# Fitting a nanobody to a helical surface of a Spirulina response regulator

An exposed patch of aliphatic side chains offers a binder few directional bonds, so recognition depends on matching its shape while accommodating the polar groups around it. A response regulator from Spirulina poses this problem with a helical surface of valine, leucine, methionine and proline, bordered by acidic residues. All structures and binding effects described here are computed, not measured.

The target sequence, possibly one domain of a larger protein, is: MKRRILLIDDDADVRSVVKLCLEMSQDWFVQAASSGMEGCAIAAHHPFDAILLDVMMPDLDGIATLERLRQQPQTQTVPVIFLTAKDPTEYEVFQGYDVQGVLSKLIEPLQFAAQVATLLDWPL

The starting nanobody is: QVQLQESGGGLVQAGGSLRLSCAASGSDGPIRYMGWYRQAPGKQREFVAISHGDDTIYAGSVKGRFTISRDNAKNTVYLQMNSLEPEDTAVYYCNVNVGREQYWGQGTQVTVSA

Predicted structure:
């Protein structure tokens, strides 16, 4: 599988951890963006099979970023998964947004790719 | 088939250092990544450090104090643990990926006294 994933998160350590966790577990290509605006610009020029989107970012937060992605023709239907540091008992606040699900940024590295694949209904 | 042997644990005073090693044998193919996890009494196993190709990642609690390295000729991974704190007390487990299979060592105890 040659899946292409865009990761949008302003934290360099999170970008490094998530990218490695996905690439070490699966033959996926992960491109990272350090801001919502950078992520939208990248996604406008390259196709992606999914977007992992940090909710809490300075400047353009994840909800505003999602809205812009849905206004861009190339990303209008690309599945999005929110990343958050919130406790899973708080995930109901994200109901109603056009996302495939919500994942914790505190995920065990060996399980993270499988969690992503499950939300996207991808084979492993 | 794949056998992992951790060594280098022991008792050390706070502020001290230890170097863990884990040798992998019996691998039928190239090792994709090697890493270290740890489990303190009554807590869940947590990742410490992972090496994949030229990339490394560290848990936030150990970043700057621990260094992972590999000797690919010996299929051995090391964890240099500096500035040890009592909170680092745990059983440390080697983790190795070959193909799509995960292999775990039996663990080595690290105890850091105040």
């Amino acid at each position: 599988m040659k899946r292409r994933i865009l990761l949008i998160d302003d934290d360099a350590d999170v970008r490094s951890v998530v990218k490695l966790c996905l690439e070490m577990s699966q033959d996926w290509f992960v491109q990272a963006a350090s801001s919502g605006m950078e992520g939208c610009a990248i996604a406008a020029h390259h196709p992606f099979d999914a977007i992992l989107l940090d909710v809490m970012m300075p400047d353009l937060d994840g909800i505003a970023t999602l809205e812009r992605l849905r206004q861009q023709p190339q990303t209008q239907t690309v599945p999005v998964i929110f990343l958050t540091a919130k406790d899973p008992t708080e995930y109901e606040v994200f109901q109603g947004y056009d996302v495939q699900g919500v994942l914790s940024k505190l995920i065990e590295p060996l399980q993270f790719a499988a969690q992503v694949a499950t939300l996207l209904d991808w084979p492993l | 088939q794949v056998q992992l042997q951790e060594s280098g644990g022991g008792l050390v005073q706070a502020g001290g250092s230890l170097r863990l090693s884990c040798a992998a044998s019996g691998s039928d193919g190239p090792i994709r990544y090697m890493g270290w996890y740890r489990q303190a009494p009554g807590k869940q196993r947590e990742f410490v450090a992972i090496s994949h190709g030229d990339d490394t990642i560290y848990a936030g609690s150990v970043k700057g104090r621990f260094t992972i390295s590999r000797d690919n000729a010996k299929n051995t991974v090391y964890l240099q643990m500096n500035s040890l704190e009592p909170e680092d007390t745990a059983v440390y487990y080697c983790n190795v990926n070959v193909g799509r299979e995960q292999y775990w060592g039996q663990g080595t105890q690290v105890t850091v006294s105040a």

Numbering is sequential along each chain and follows no antibody scheme. Each step makes several swaps in the binder and is compared with the parent sequence, the best design up to that point.

## The loops around target Leu20, Met24 and Leu110

The first step swaps arginine 32 to glutamine in CDR1, aspartate 55 to serine in CDR2 and asparagine 95 to glycine in CDR3. Arg32 hydrogen-bonds to the backbone of target Met24, Asp55 rests against target Leu20, and Asn95 grazes target Leu110. The predicted effect is negative, and the variant cannot be placed reliably on the target. The shorter glutamine may miss the backbone bond, although the other swaps could equally be responsible.

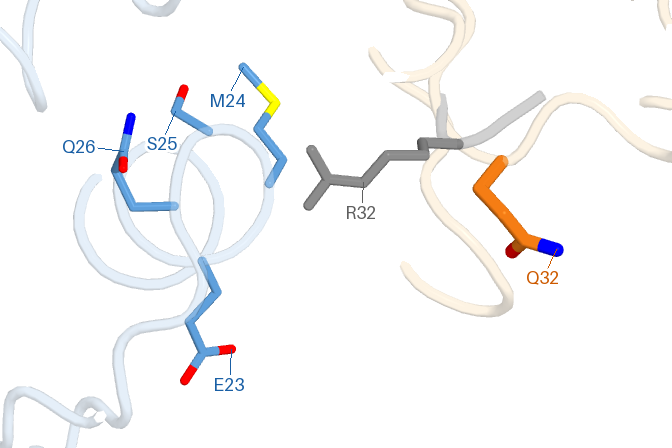
Arginine 32 to glutamine, overlaid on the parent pose near target Glu23 and Met24, with the old side chain gray, the new one orange and target residues blue. Only one of the repeated predictions is pictured each time, with dashes for its possible hydrogen bonds; the discussion ignores those that don't recur across predictions.

The second step combines histidine 52 to arginine, isoleucine 57 to tyrosine and asparagine 95 to tyrosine. In CDR2, His52 covers target Leu20 and Met24, and Ile57 meets target Val17 and Leu20. The calculation disfavors the combination and yields no dependable complex. All the replacements are larger, so crowding is a plausible cause.

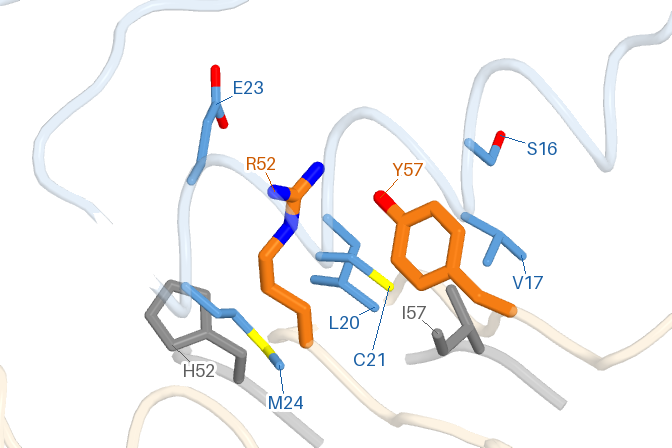
Isoleucine 57 to tyrosine and histidine 52 to arginine, beside target Val17, Leu20 and Met24.

Next come tyrosine 33 to phenylalanine, isoleucine 50 to leucine and asparagine 95 to aspartate. Tyr33 in CDR1 spans target Met24 and Leu110, while Ile50 in CDR2 spans target Met24 and Pro109. Predicted affinity decreases, and the new contacts are uncertain. Altered branching at position 50, or a charge near target Leu110, might disturb this nonpolar region.

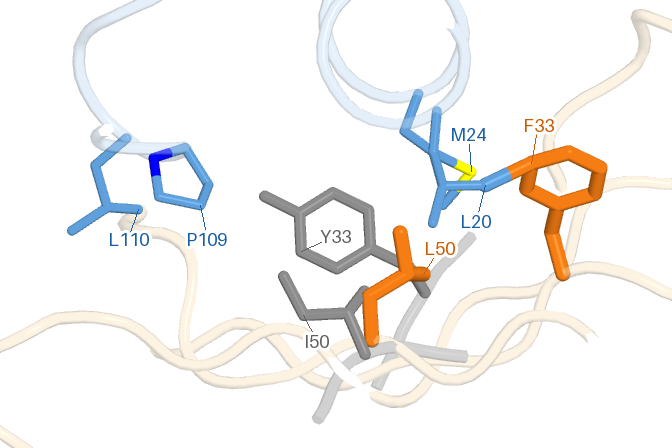
Isoleucine 50 to leucine and tyrosine 33 to phenylalanine, with target Met24, Pro109 and Leu110.

The fourth step swaps arginine 32 to proline and asparagine 95 to threonine, at the contacts with the target's Met24 backbone and Leu110, respectively. The pair is expected to hurt, and no clear binding geometry emerges. Proline cannot donate a hydrogen bond and may also reshape CDR1.

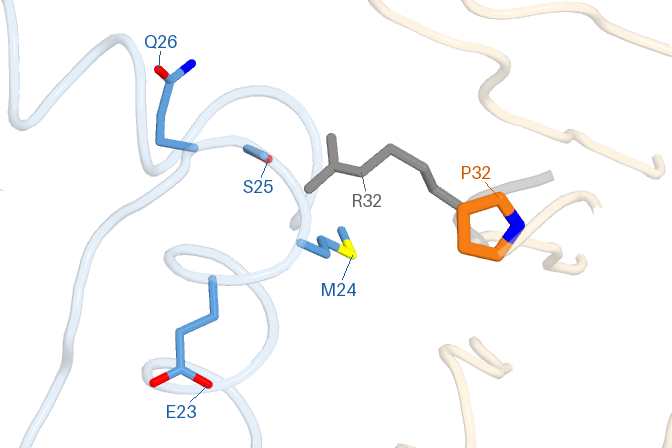
Arginine 32 to proline, overlaid on the parent pose beside target Glu23 through Gln26.

Tyrosine 33 to arginine, histidine 52 to isoleucine and aspartate 55 to glutamate together alter the cover over target Leu20, Met24 and Leu110. This step is predicted to impair binding and leaves the binder's orientation unresolved. Losing both rings from target Met24 while bringing a charge near it is a possible reason.

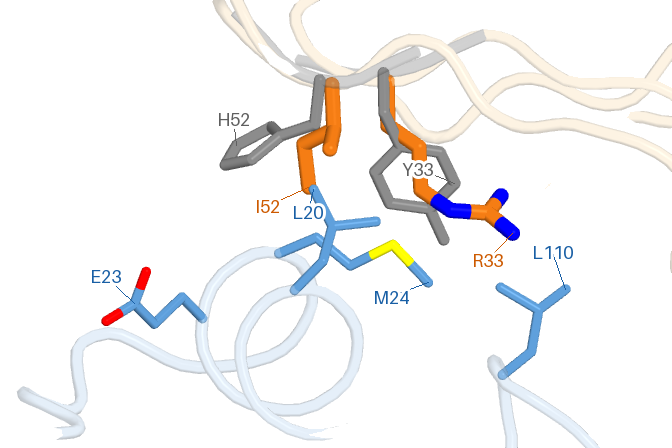
Histidine 52 to isoleucine and tyrosine 33 to arginine, overlaid on the parent pose near target Leu20, Met24 and Leu110.

## CDR3 and target Leu110

The sixth step swaps asparagine 95 to threonine, arginine 100 to lysine and glutamine 102 to asparagine. Gln102 lies against target Leu110, which Asn95 only brushes, and Arg100 has no persistent partner. Predicted affinity increases, and the variant becomes the parent sequence.

Neither Thr95 nor Lys100 holds a lasting contact, and Asn102 only skims target Leu110. Elsewhere, binder Ile57 gains contact with target Pro109. The local contacts do not explain the gain, although the altered CDR3 may let the binder settle differently.

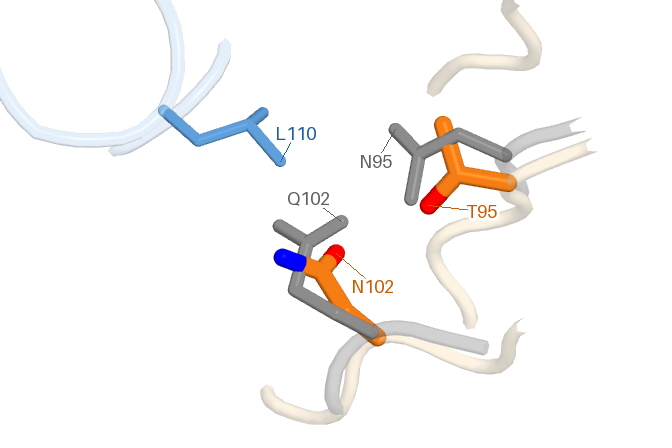
Glutamine 102 to asparagine and asparagine 95 to threonine, near target Leu110.

## Target Met24 and the neighboring backbone

The seventh step brings arginine 32 to lysine, tyrosine 33 to phenylalanine and histidine 52 to tyrosine. Arg32 now bonds to the backbone of both target Glu23 and Met24, while Tyr33 and His52 flank that methionine. Predicted affinity is essentially unchanged, so the parent sequence stays.

Phe33 keeps the tyrosine's contacts, and Tyr52 extends to target Glu23. However, Lys32 bonds only to target Met24, and the salt bridge from binder Lys63 to target Asp13 disappears. These gains and losses may cancel.

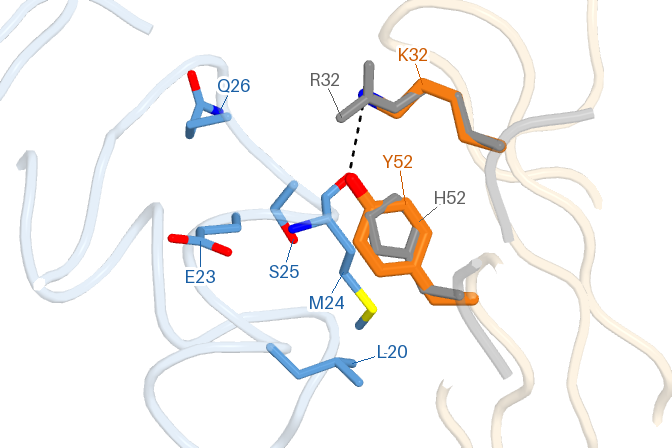
Histidine 52 to tyrosine and arginine 32 to lysine, with target Leu20, Glu23 and Met24.

Tyrosine 33 to tryptophan and isoleucine 50 to aspartate replace side chains that together cover target Met24, Pro109 and Leu110. The predicted effect is strongly negative, with no trustworthy placement of the binder. Burying a carboxylate against nonpolar groups is probably costly, and the larger indole may also fit poorly.

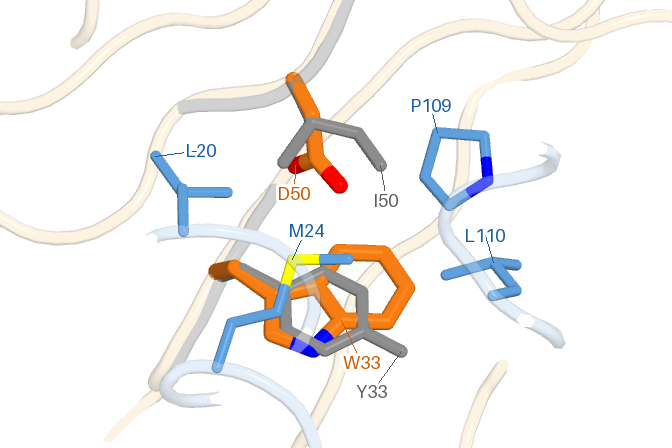
Isoleucine 50 to aspartate and tyrosine 33 to tryptophan, overlaid on the parent pose near target Met24, Pro109 and Leu110.

The ninth step pairs arginine 32 to lysine and histidine 52 to tyrosine, both beside target Met24, with asparagine 102 to glutamine at the fringe of target Leu110. The calculation strongly disfavors this set and leaves its contacts undefined. The contrast with the seventh step suggests that the shorter Asn102 matters, but those variants also differ at position 33.

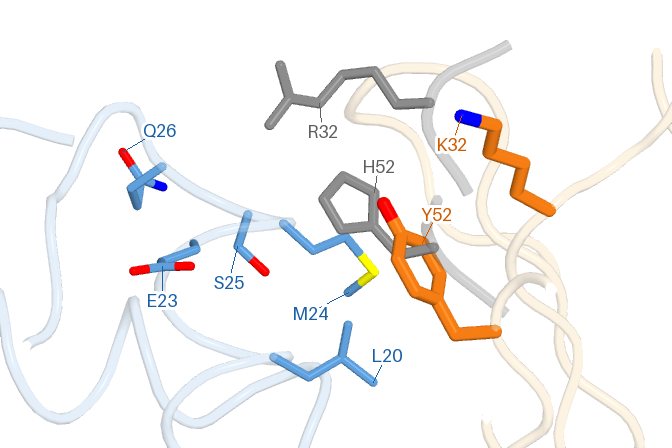
Histidine 52 to tyrosine and arginine 32 to lysine, near target Leu20 and Glu23 through Gln26.

Arginine 32 to threonine and isoleucine 50 to tyrosine change the donor to the target backbone and the side chain between target Met24 and Pro109. Predicted affinity decreases sharply, and no convincing complex forms. Threonine is probably too short to replace arginine, while tyrosine may overfill the space around position 50.

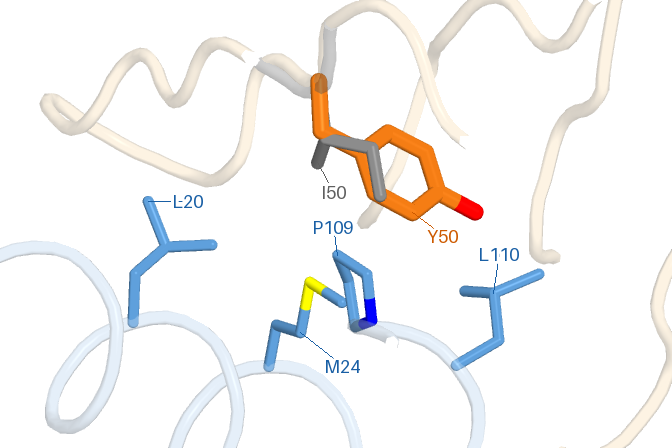
Isoleucine 50 to tyrosine, overlaid on the parent pose among target Leu20, Met24 and Pro109.

The next swaps, tyrosine 33 to asparagine and isoleucine 50 to valine, again involve the contacts with target Met24, Pro109 and Leu110. They are expected to hurt considerably. The geometry is uncertain, but smaller side chains would plausibly leave this hydrophobic surface incompletely covered.

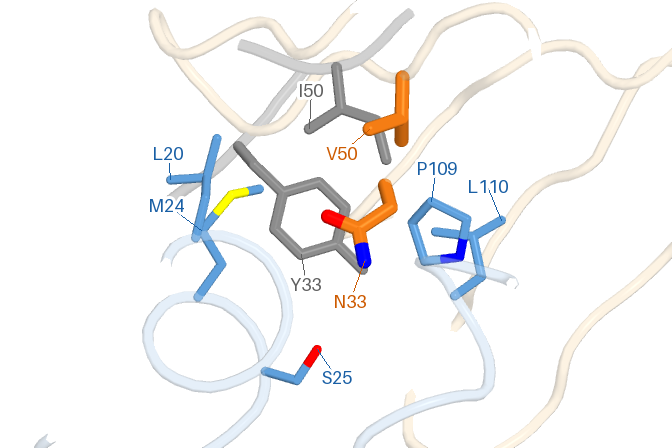
Isoleucine 50 to valine and tyrosine 33 to asparagine, with target Met24, Pro109 and Leu110.

## The target helix from Val17 to Met24

The twelfth step swaps aspartate 55 to asparagine and isoleucine 57 to proline. Both original residues touch target Leu20, and Ile57 also reaches target Val17 and Pro109. The pair is predicted to impair binding severely, leaving no well-defined interface. Proline removes a backbone NH and may distort this part of CDR2.

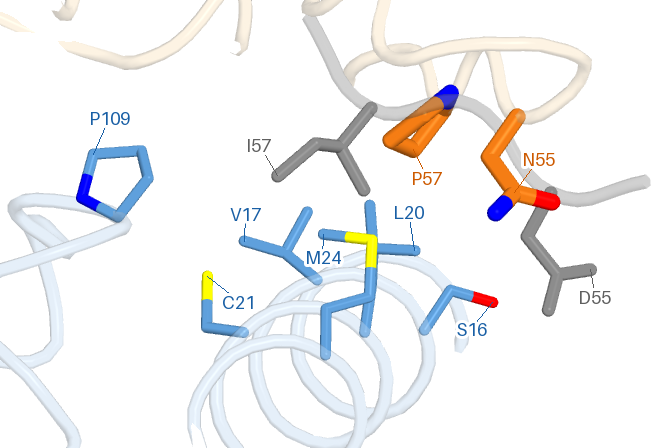
Isoleucine 57 to proline and aspartate 55 to asparagine, beside target Val17, Leu20 and Pro109.

Arginine 32 to lysine, isoleucine 50 to valine and aspartate 55 to asparagine affect contacts with target Leu20, Glu23, Met24 and Pro109. The predicted effect is large and negative, and the binder's position is unclear. Each swap is conservative, but small losses of reach, volume and charge may add up.

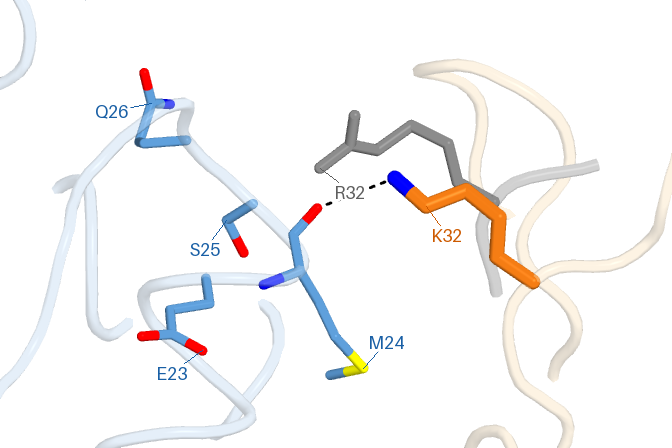
Arginine 32 to lysine, next to target Glu23 through Gln26.

The fourteenth step makes arginine 32 to methionine, at the bonds to the target backbone, and isoleucine 57 to tryptophan, over target Val17, Leu20 and Pro109. It is heavily disfavored by the calculation, which finds no reliable arrangement. The methionine side chain cannot donate hydrogen bonds, and tryptophan may be too bulky beside the helix.

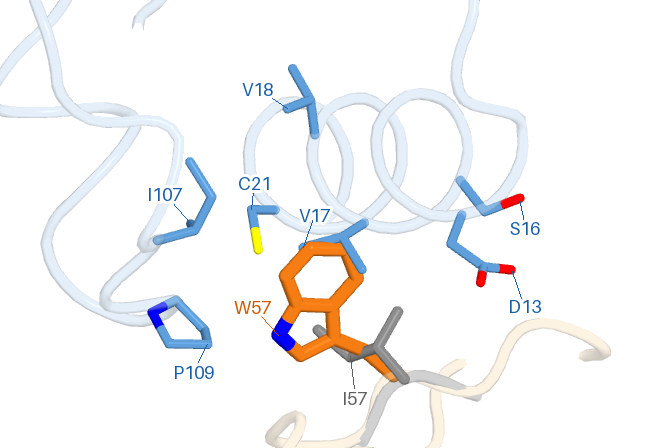
Isoleucine 57 to tryptophan, overlaid on the parent pose near target Val17, Cys21 and Pro109.

Isoleucine 50 to aspartate is then paired with threonine 56 to valine. Ile50 sits against target Met24 and Pro109, whereas Thr56 has only a glancing contact with target Leu20. Predicted affinity decreases steeply, and no contacts can be assigned with confidence. As in the eighth step, stripping water from Asp50 is a likely cost.

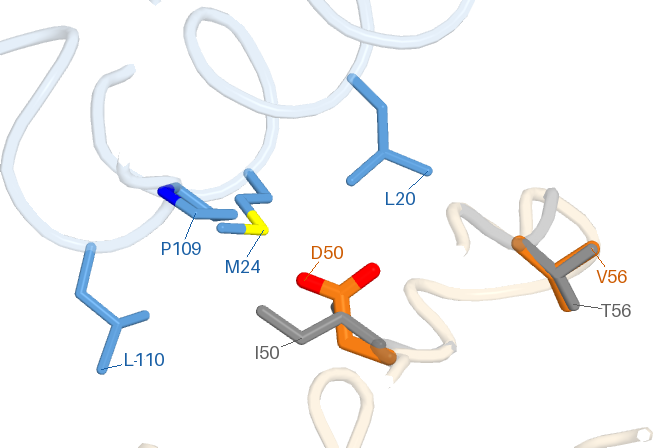
Isoleucine 50 to aspartate and threonine 56 to valine, overlaid on the parent pose near target Leu20, Met24 and Pro109.

The sixteenth step combines isoleucine 50 to threonine, histidine 52 to tyrosine and isoleucine 57 to proline, across the surface facing target Val17, Leu20, Met24 and Pro109. It is expected to hurt greatly, and the mode of binding is unresolved. Proline is again a suspect, as is the smaller, more polar residue at position 50.

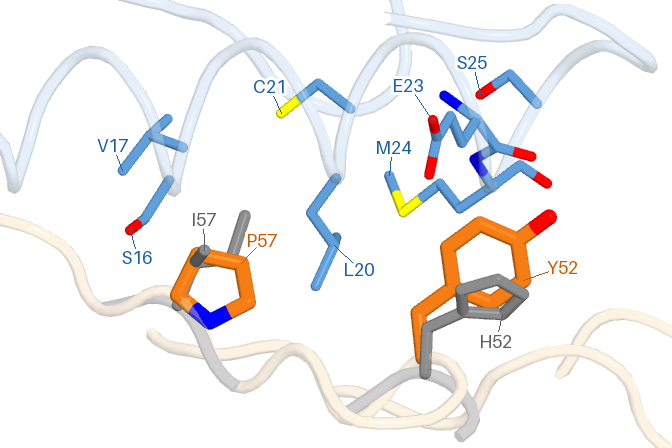
Isoleucine 57 to proline and histidine 52 to tyrosine, overlaid on the parent pose along target Val17, Leu20 and Met24.

The seventeenth step swaps histidine 52 to tyrosine, over target Leu20 and Met24, and isoleucine 57 to leucine, over target Val17, Leu20 and Pro109. The pair is predicted to improve binding and is carried forward.

Both new residues keep those contacts, and Tyr52 also lies against target Glu23 and hydrogen-bonds to its backbone. Binder Ile50 loses target Pro109, and binder Lys63 loses its salt bridge to target Asp13. Tyrosine's added reach may outweigh these losses while leucine preserves the aliphatic fit. Tyr52 also appears in neutral and disfavored variants, however, so any benefit seems to depend on the accompanying swaps.

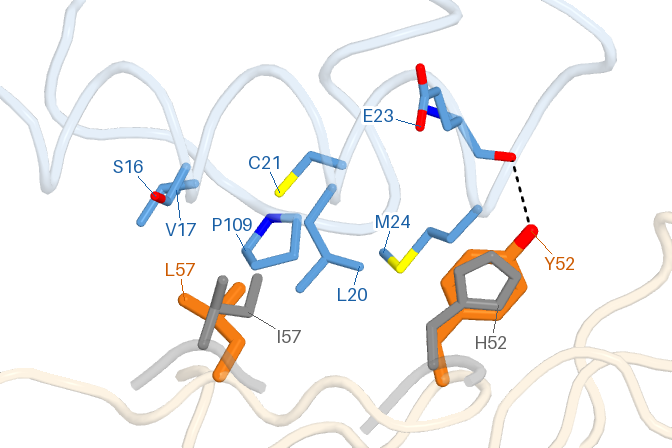
Isoleucine 57 to leucine and histidine 52 to tyrosine, with target Val17, Leu20, Glu23 and Met24.

The eighteenth step swaps tyrosine 33 to phenylalanine and glycine 99 to alanine. Tyr33 contacts target Met24 and Leu110, while Gly99 in CDR3 has no consistent partner. The calculation favors the pair, and both swaps are kept. Phe33 touches the same residues and Ala99 gains no lasting contact, so the contacts offer no explanation. A ring without a hydroxyl may suit these nonpolar neighbors, or alanine may stiffen CDR3, but neither swap is tested alone.

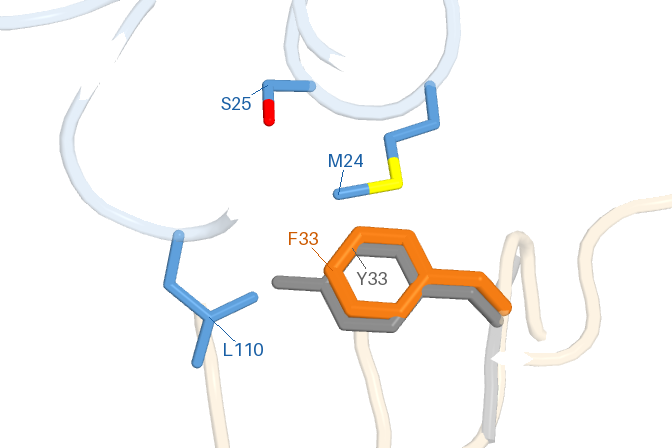
Tyrosine 33 to phenylalanine, beside target Met24, Ser25 and Leu110.

## The interface as a whole

The best design overall comes from the eighteenth step: QVQLQESGGGLVQAGGSLRLSCAASGSDGPIRFMGWYRQAPGKQREFVAISYGDDTLYAGSVKGRFTISRDNAKNTVYLQMNSLEPEDTAVYYCTVNVAKENYWGQGTQVTVSA

It carries Phe33, Tyr52, Leu57, Thr95, Ala99, Lys100 and Asn102. The calculation favors it strongly over the start, although its interface is modelled with only moderate confidence. In this complex, binder Arg32 and Lys100 form salt bridges with target Asp27, and binder Tyr37 hydrogen-bonds to target Glu108.

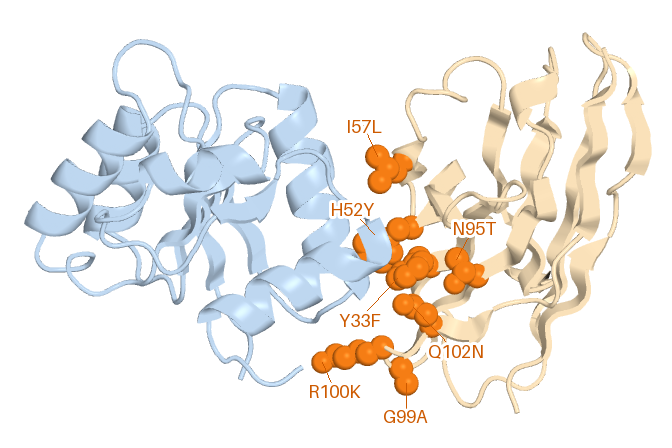
The whole final complex, with the target pale blue, the binder pale orange and side chains that differ from the start as orange spheres.

The predictions favor a closely fitted nonpolar center. Binder Phe33, Ile50 and Tyr52 surround target Met24, and a medium-sized aliphatic residue at binder position 57 covers target Val17, Leu20 and Pro109. The binder's framework, left unvaried here, adds Phe47 against target Pro109, and Tyr37 and Trp104 against target Leu110. At the rim, the favored design has long hydrogen-bond donors at positions 32 and 52 to reach the target backbone, and positive charges at 32 and 100 to meet target Asp27. It also keeps Asp55 beside target Leu20 and a short amide at 102.

The disfavored variants argue against replacing binder Ile50 or shortening Arg32. They also argue against proline or large aromatics at 57, and against charged, small polar or oversized residues at 33. Because every step changes several residues, these predicted preferences apply most securely to the combinations tried.